Designing an antibody Fv against a bacterial single-stranded DNA-binding protein

The target was a bacterial single-stranded DNA-binding protein, which coats exposed DNA strands during replication and repair. Its site comprised a short helix and the neighbouring strands and loops. All structures and outcomes here were computed by a predictive model and have not been tested experimentally.

Target sequence: MSQYSINRVVLVGRLTQDPELRALPSGTSVCAMRIACNSRQRDADGTYSERPNYFDVSSFGAAGENVAEFMRKGSRVAIDGRLEWREWEAEQKKRQAVSIVADSVMFLDSPGERRAEEGGELAGVGAGGADDGLDF

Starting Fv: VH: EVKLVESGEGLVKPGGSLKLSCAASGFTVSKHIMSWVRQTPEKRLDWVAYIAISSDLAYYADTVKGRFTISRDNARNTLYLQMSSLKSEDTAMYYCTRSTIESSNSVMDVWGTGTTVTVSS VL: DIVMTQSQKFMSTSVGDRVSVTCKASQNIGNYLAWYQQKSGQSPKVVIYSASSRYSGVPDRFTGSGSGTDFTLTISNVQSEDLAEYFCHQSKRFPRTFGGGTKLEIK

Here is the predicted structure of the unmutated complex.
Amino acid sequence: MSQYSINRVVLVGRLTQDPELRALPSGTSVCAMRIACNSRQRDADGTYSERPNYFDVSSFGAAGENVAEFMRKGSRVAIDGRLEWREWEAEQKKRQAVSIVADSVMFLDSPGERRAEEGGELAGVGAGGADDGLDF
Amino acid sequence: EVKLVESGEGLVKPGGSLKLSCAASGFTVSKHIMSWVRQTPEKRLDWVAYIAISSDLAYYADTVKGRFTISRDNARNTLYLQMSSLKSEDTAMYYCTRSTIESSNSVMDVWGTGTTVTVSS
Amino acid sequence: DIVMTQSQKFMSTSVGDRVSVTCKASQNIGNYLAWYQQKSGQSPKVVIYSASSRYSGVPDRFTGSGSGTDFTLTISNVQSEDLAEYFCHQSKRFPRTFGGGTKLEIK
């Protein structure tokens, strides 16, 4: 039964493009994000380099509308969500994809324009009450 | 009929405080991005503060940060602007606005009638 | 901050004419541009959003064009009720900023 499963994704990264908001037939808003979340890789010579990872993340309802309003290309974000798998047919072949659905979105770049002084940052981020950082 | 009505106009001395109210009807305040925009005597429009759909998320102009607080009372369907440490440059007509997102773009589609704040000695 | 510049503070026109109000952004704002109309003694009202989309109830004679940094609001067949001040507004980045306004006068 699905209630015994664990399905959680946590990411911290930056938007690679402006978020896109659309409405579902139900009237629910869906906001699409693409998040760069780079990994460090050790090269053959012992030095380190960054490997880019790009993840598509959807946010629904009020959270999605807030993402569309406040975030832009380059915005820093933390998400807590789940994986969603789907399958379809295209050109008579089965295709599959995994995407991420956000349950929570934290806006980490409150001074993304420095102008949003910490008083204008996203309130309620984590129990510690961060002023502009990665606070859970 | 969608409507926003501001109140709390006043004449205050520099350093004083004032609280503006914005009563909404015809829609639910908690389901929209709400904001305050002011118009100076020179007719320049300046945004002041935004409040997100969640009640705790707010964003302020640098010129008012630390002095003004936007808040929302969902039970009363009312938006507030608490102003303190007022300066002469805060003199303006204050509008509350409702934003809607059309085609991924924000638009202030409802404006109140405005309320006047005058700061002078 | 993104500066929105409306280089003409005043423009005169006649009923039936075609007039264009320009707005320049100091940075690329894509289509995150709206136009607001403010008649004397009234609060602003949105006319154009997303640079070129007319808001509900706005007459066909109002058109918006441009993207990136250069934007134009064009009013064809100007009517006396179009006498107002017009402001552009960017929603690309905080702080959200308005142009300085262009007052349209009828001769």

Numbering is sequential along each chain and follows no antibody scheme. The target helix presented Glu65, Asn66, Glu69 and Phe70, with Asp18, Leu21 and Arg72 nearby. Each round was made from the best design so far and compared with it.

Round 1. Heavy-chain I53L was combined with light-chain Y32H and F94V. Ile53, in CDR-H2, had rested against target Ala62, Glu65 and Asn66. Tyr32, in CDR-L1, had touched target Asp18 and Arg72, and Phe94, in CDR-L3, target Phe70. The predicted effect was strongly negative, and the swaps were dropped. The model could not place the variant reliably. Shrinking two aromatic side chains may have cost packing, but no single swap could be blamed.

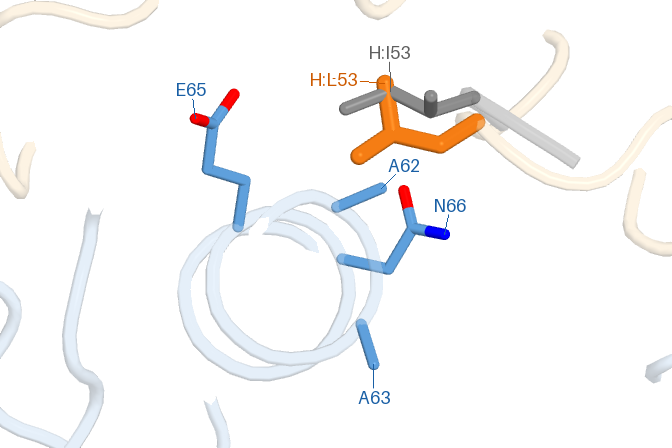
Heavy-chain I53L overlaid on the earlier pose near target Ala62, Glu65 and Asn66, with the old side chain gray, the new one orange and target residues blue. Throughout, dashed lines are the polar contacts of just the one model drawn; only those that persist from model to model count as bonds in the text.

Round 2. Heavy-chain I53L was tried with heavy-chain L57W and light-chain R93Y. Besides Ile53 on the helix, these replaced Leu57, which lay against target Phe107 and Leu122, and Arg93, which touched target Arg72 and hydrogen-bonded to the Lys73 backbone. The modelled interface deteriorated sharply, so the starting design stayed. No dependable pose emerged to show why.

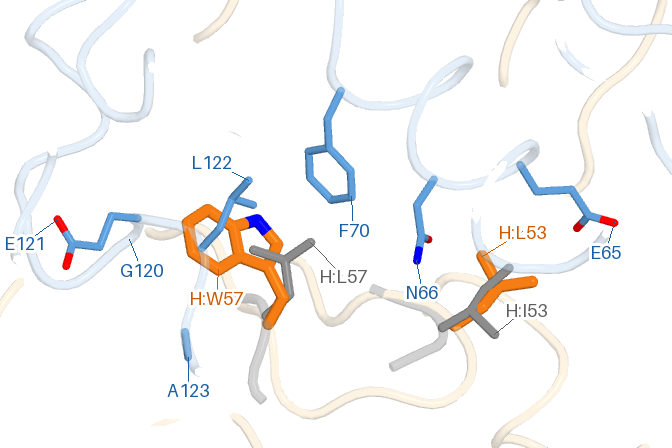
Heavy-chain L57W and I53L overlaid on the earlier pose near target Asn66, Phe70 and Leu122.

Round 3. The swaps were heavy-chain I33R and I101N, with light-chain R93Y again removing the arginine beside target Arg72. Ile33, in CDR-H1, had contacted target Glu69, and Ile101, in CDR-H3, target Leu21 and Glu65. This set was predicted to be highly deleterious and was discarded. Its position on the target was uncertain. Replacing both isoleucines with polar residues plausibly removed useful nonpolar surface.

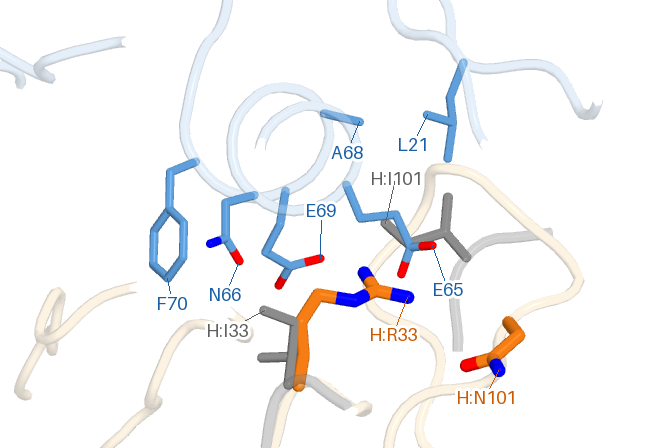
Heavy-chain I101N and I33R overlaid on the earlier pose near target Leu21, Glu65 and Glu69.

Round 4. Heavy-chain Y50K and I53A were joined by light-chain R93L. Tyr50 had only grazed target Glu69, Ile53 had lain along the helix, and Arg93 had met target Arg72 and Lys73. The modelled interface improved, and all three swaps were carried forward. In a shifted pose, Lys50 formed a salt bridge with target Glu69 and lay against Phe70. Ala53 gave up the packing but kept a backbone hydrogen bond to target Asn66, while Leu93 merely brushed target Glu118. The new charge pair was an attractive explanation, although it was never tested alone.

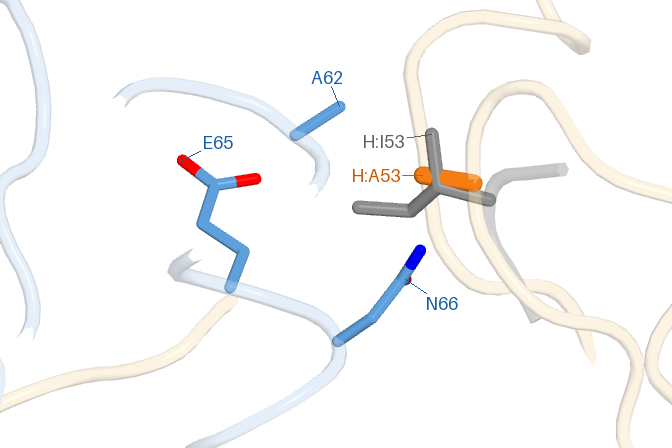
Heavy-chain I53A beside target Ala62, Glu65 and Asn66.

Round 5. Heavy-chain I33G and A53Y accompanied light-chain K92N. Ile33 had touched target Glu69, and Ala53 had bonded to target Asn66. Lys92 had made a salt bridge with target Asp18 and a backbone hydrogen bond to Arg72. The predicted effect was severely negative, and none was kept. The model settled on no trustworthy arrangement. Lost packing, crowding at the helix and removal of the charge pair were all possible causes.

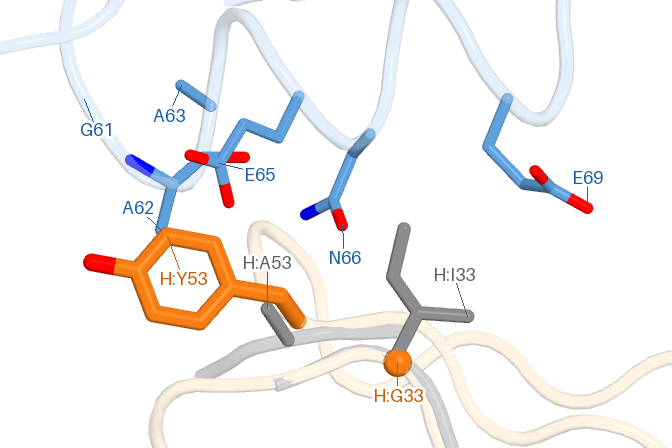
Heavy-chain A53Y and I33G overlaid on the earlier pose near target Ala62, Asn66 and Glu69.

Round 6. The same residues, which faced target Glu69, Asn66 and Asp18 respectively, received heavy-chain I33V and A53Q and light-chain K92W. The modelled interface deteriorated greatly, leaving the round 4 design in place. The Fv adopted a different pose: Val33 and Gln53 both met target Glu69 and Phe70, and Trp92 lay against target Ala62. As in round 5, enlarging residue 53 while removing Lys92 may have undermined the earlier fit.

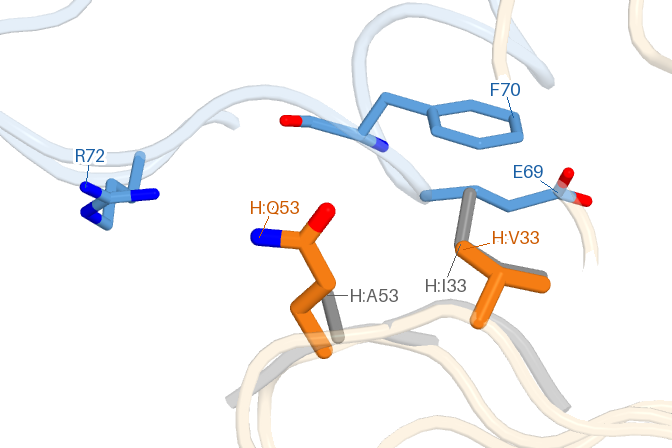
Heavy-chain A53Q and I33V near target Glu69, Phe70 and Arg72, with the old binder overlaid on the new pose.

Round 7. Heavy-chain L57F was made alone, at a leucine that by now had no consistent target contact. The swap was predicted to be beneficial and was retained. Phe57 packed against target Phe70 and Pro111, and heavy-chain Tyr59 gained a hydrogen bond to target Ser110. The larger, flat ring probably reached a nonpolar patch that leucine had missed.

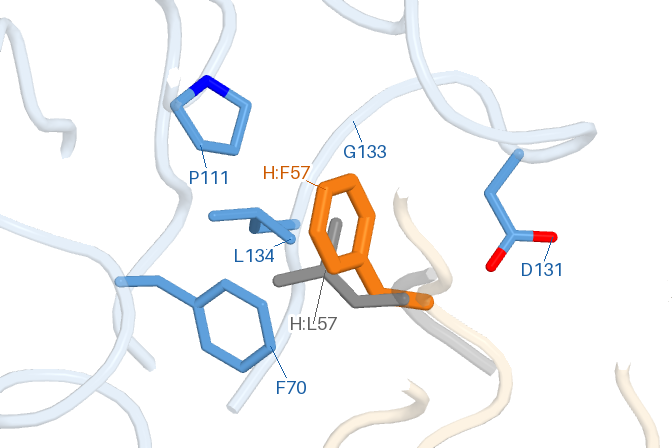
Heavy-chain L57F near target Phe70 and Pro111, with the old binder overlaid on the new pose.

Round 8. Heavy-chain D56N was combined with light-chain Y32I and L93Q. Only Tyr32 had engaged the target steadily, hydrogen-bonding to Asp18 and resting against Asp18 and Arg72. The predicted effect was negative, and the set was abandoned. None of the new residues made a lasting contact, and heavy-chain Ser104 lost its hydrogen bond to the target Leu21 backbone. Removal of the tyrosine was the likeliest cause, though this round did not isolate it.

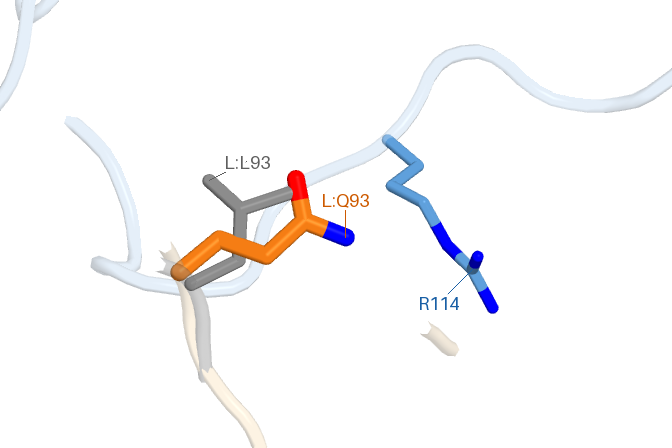
Light-chain L93Q near target Arg114.

Round 9. Light-chain R96Q replaced a CDR-L3 arginine that formed a salt bridge and a hydrogen bond with target Glu69 but sat near the like charge of target Arg72. The swap was predicted to be neutral and was not adopted. Gln96 hydrogen-bonded to Glu69 in a shifted pose. Heavy-chain Ile33 gained target Phe70, while contacts with target Ser110 and Pro111 were lost. Relief of repulsion may have offset these losses and that of the salt bridge.

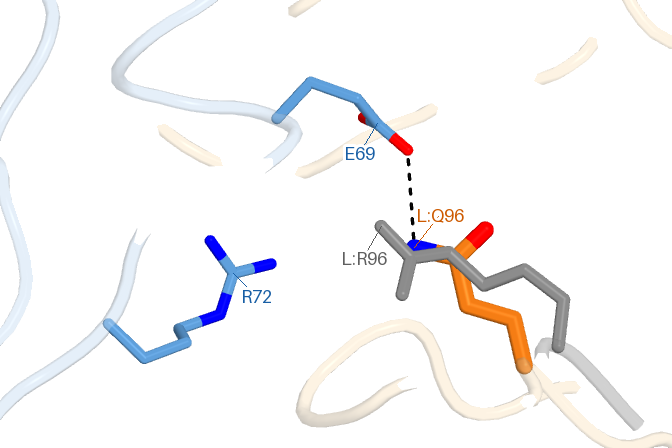
Light-chain R96Q beside target Glu69 and Arg72.

Round 10. Heavy-chain F57V and A58I were tried with light-chain Y32D. Phe57 had covered target Phe70 and Pro111, Ala58 had no regular partner, and Tyr32 had met target Asp18 and Arg72. The modelled interface deteriorated drastically, and the round 7 design stood. No reliable pose was found. Valine probably lacked the reach of phenylalanine, and aspartate may have repelled target Asp18.

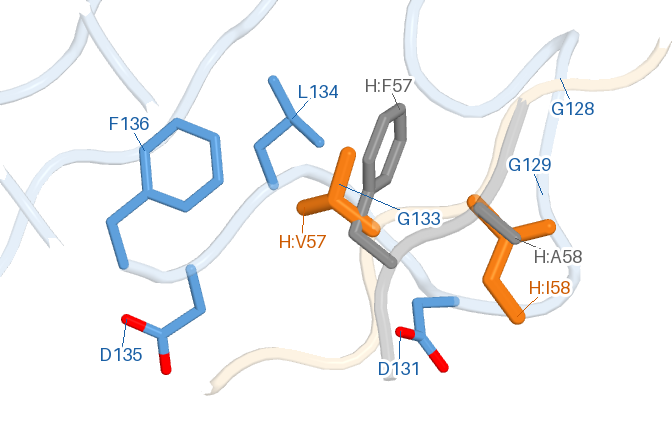
Heavy-chain F57V and A58I overlaid on the earlier pose near target Asp131, Leu134 and Phe136.

Round 11. Heavy-chain A58S added a hydroxyl to a CDR-H2 residue without steady target contact. The predicted effect was negligible, so alanine remained. Serine likewise found no partner, which probably explained the tolerance.

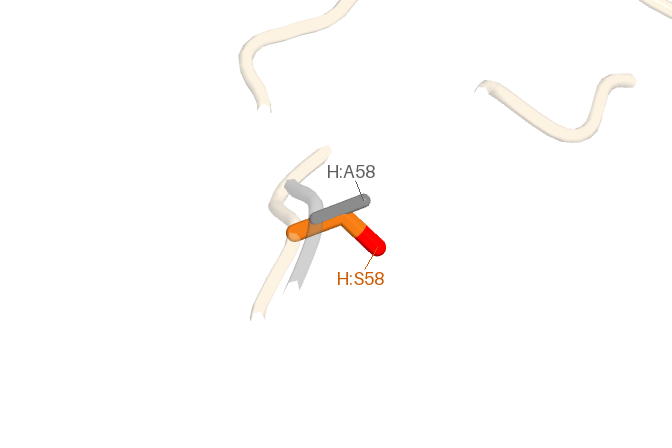
Heavy-chain A58S, with no target residue close enough to be drawn.

Round 12. Light-chain Y32N changed only the tyrosine lying against target Asp18 and Arg72. It was predicted to be deleterious and was set aside. Asn32 scarcely reached Arg72, and heavy-chain Tyr59 lost its bond to target Ser110. A short amide apparently could not replace the ring's length and surface, consistent with the other swaps at this position.

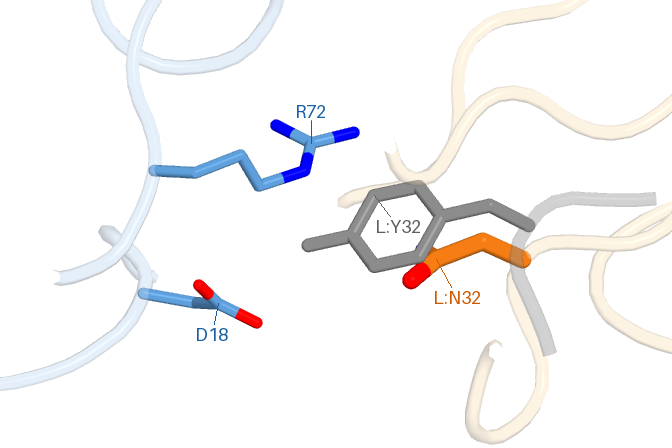
Light-chain Y32N beside target Asp18 and Arg72.

Round 13. Heavy-chain E102H altered a CDR-H3 glutamate that had no persistent target contact. The modelled interface was about as good as before, and the swap was not kept. Histidine also stayed clear, suggesting that the charge here mattered little.

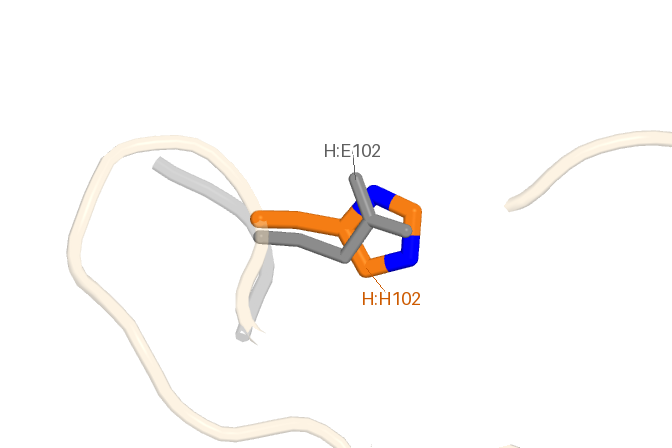
Heavy-chain E102H, with no target residue near enough to show.

Round 14. Heavy-chain A58S and N105G were combined with light-chain R96Q. Neither Ala58 nor Asn105 had a steady contact, while Arg96 paired with target Glu69 near Arg72. The predicted effect was positive, and all three were kept. Gln96 hydrogen-bonded to Glu69, and Ser58 and Gly105 stayed off the target. Hydrogen bonds from heavy-chain Tyr59, heavy-chain Ser104 and light-chain Tyr32 to target Ser110, Leu21 and Asp18, respectively, disappeared, so the contacts did not explain the gain. Since A58S and R96Q had each been neutral, glycine may have helped CDR-H3 adjust, or the swaps may have acted together.

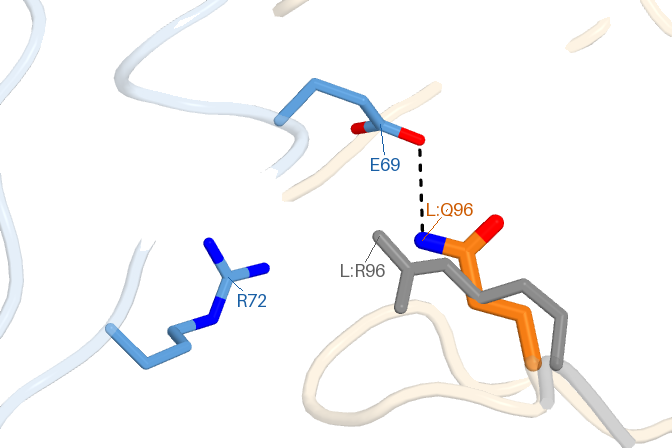
Light-chain R96Q next to target Glu69 and Arg72.

The round 14 design was the best overall, with a confidently modelled interface predicted to be far better than the starting one. It carried heavy-chain Y50K, I53A, L57F, A58S and N105G, and light-chain R93L and R96Q.

Final Fv: VH: EVKLVESGEGLVKPGGSLKLSCAASGFTVSKHIMSWVRQTPEKRLDWVAKIAASSDFSYYADTVKGRFTISRDNARNTLYLQMSSLKSEDTAMYYCTRSTIESSGSVMDVWGTGTTVTVSS VL: DIVMTQSQKFMSTSVGDRVSVTCKASQNIGNYLAWYQQKSGQSPKVVIYSASSRYSGVPDRFTGSGSGTDFTLTISNVQSEDLAEYFCHQSKLFPQTFGGGTKLEIK

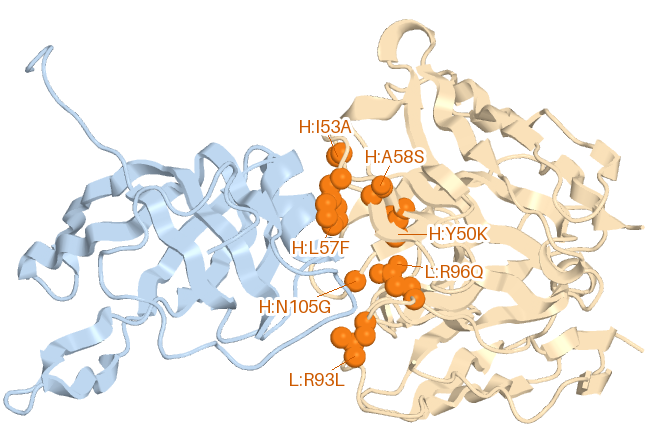
The final complex, with the target pale blue, the binder pale orange and side chains that differ from the start shown as orange spheres.

For this target, the predictions favored surrounding Glu69 with a positive charge and hydrogen-bond donors, supplied by heavy-chain Lys50 and Ser106 and light-chain Gln96, and with nonpolar packing from heavy-chain Ile33 and Ile101. Target Phe70 and Pro111 suited aromatic rings at heavy-chain 57 and light-chain 94, with heavy-chain Tyr59 along the Ser110 to Gly112 loop. Target Asp18 and Arg72 were best served by light-chain Lys92, backbone hydrogen bonds from light-chain 91 and 92, and retention of light-chain Tyr32, although its contacts had faded in the final model.

The predictions argued against shortening light-chain Tyr32. Less certainly, because these swaps came only in groups, they disfavored enlarging the alanine at heavy-chain 53, replacing heavy-chain Ile33 or Ile101, and removing the charge at light-chain 92.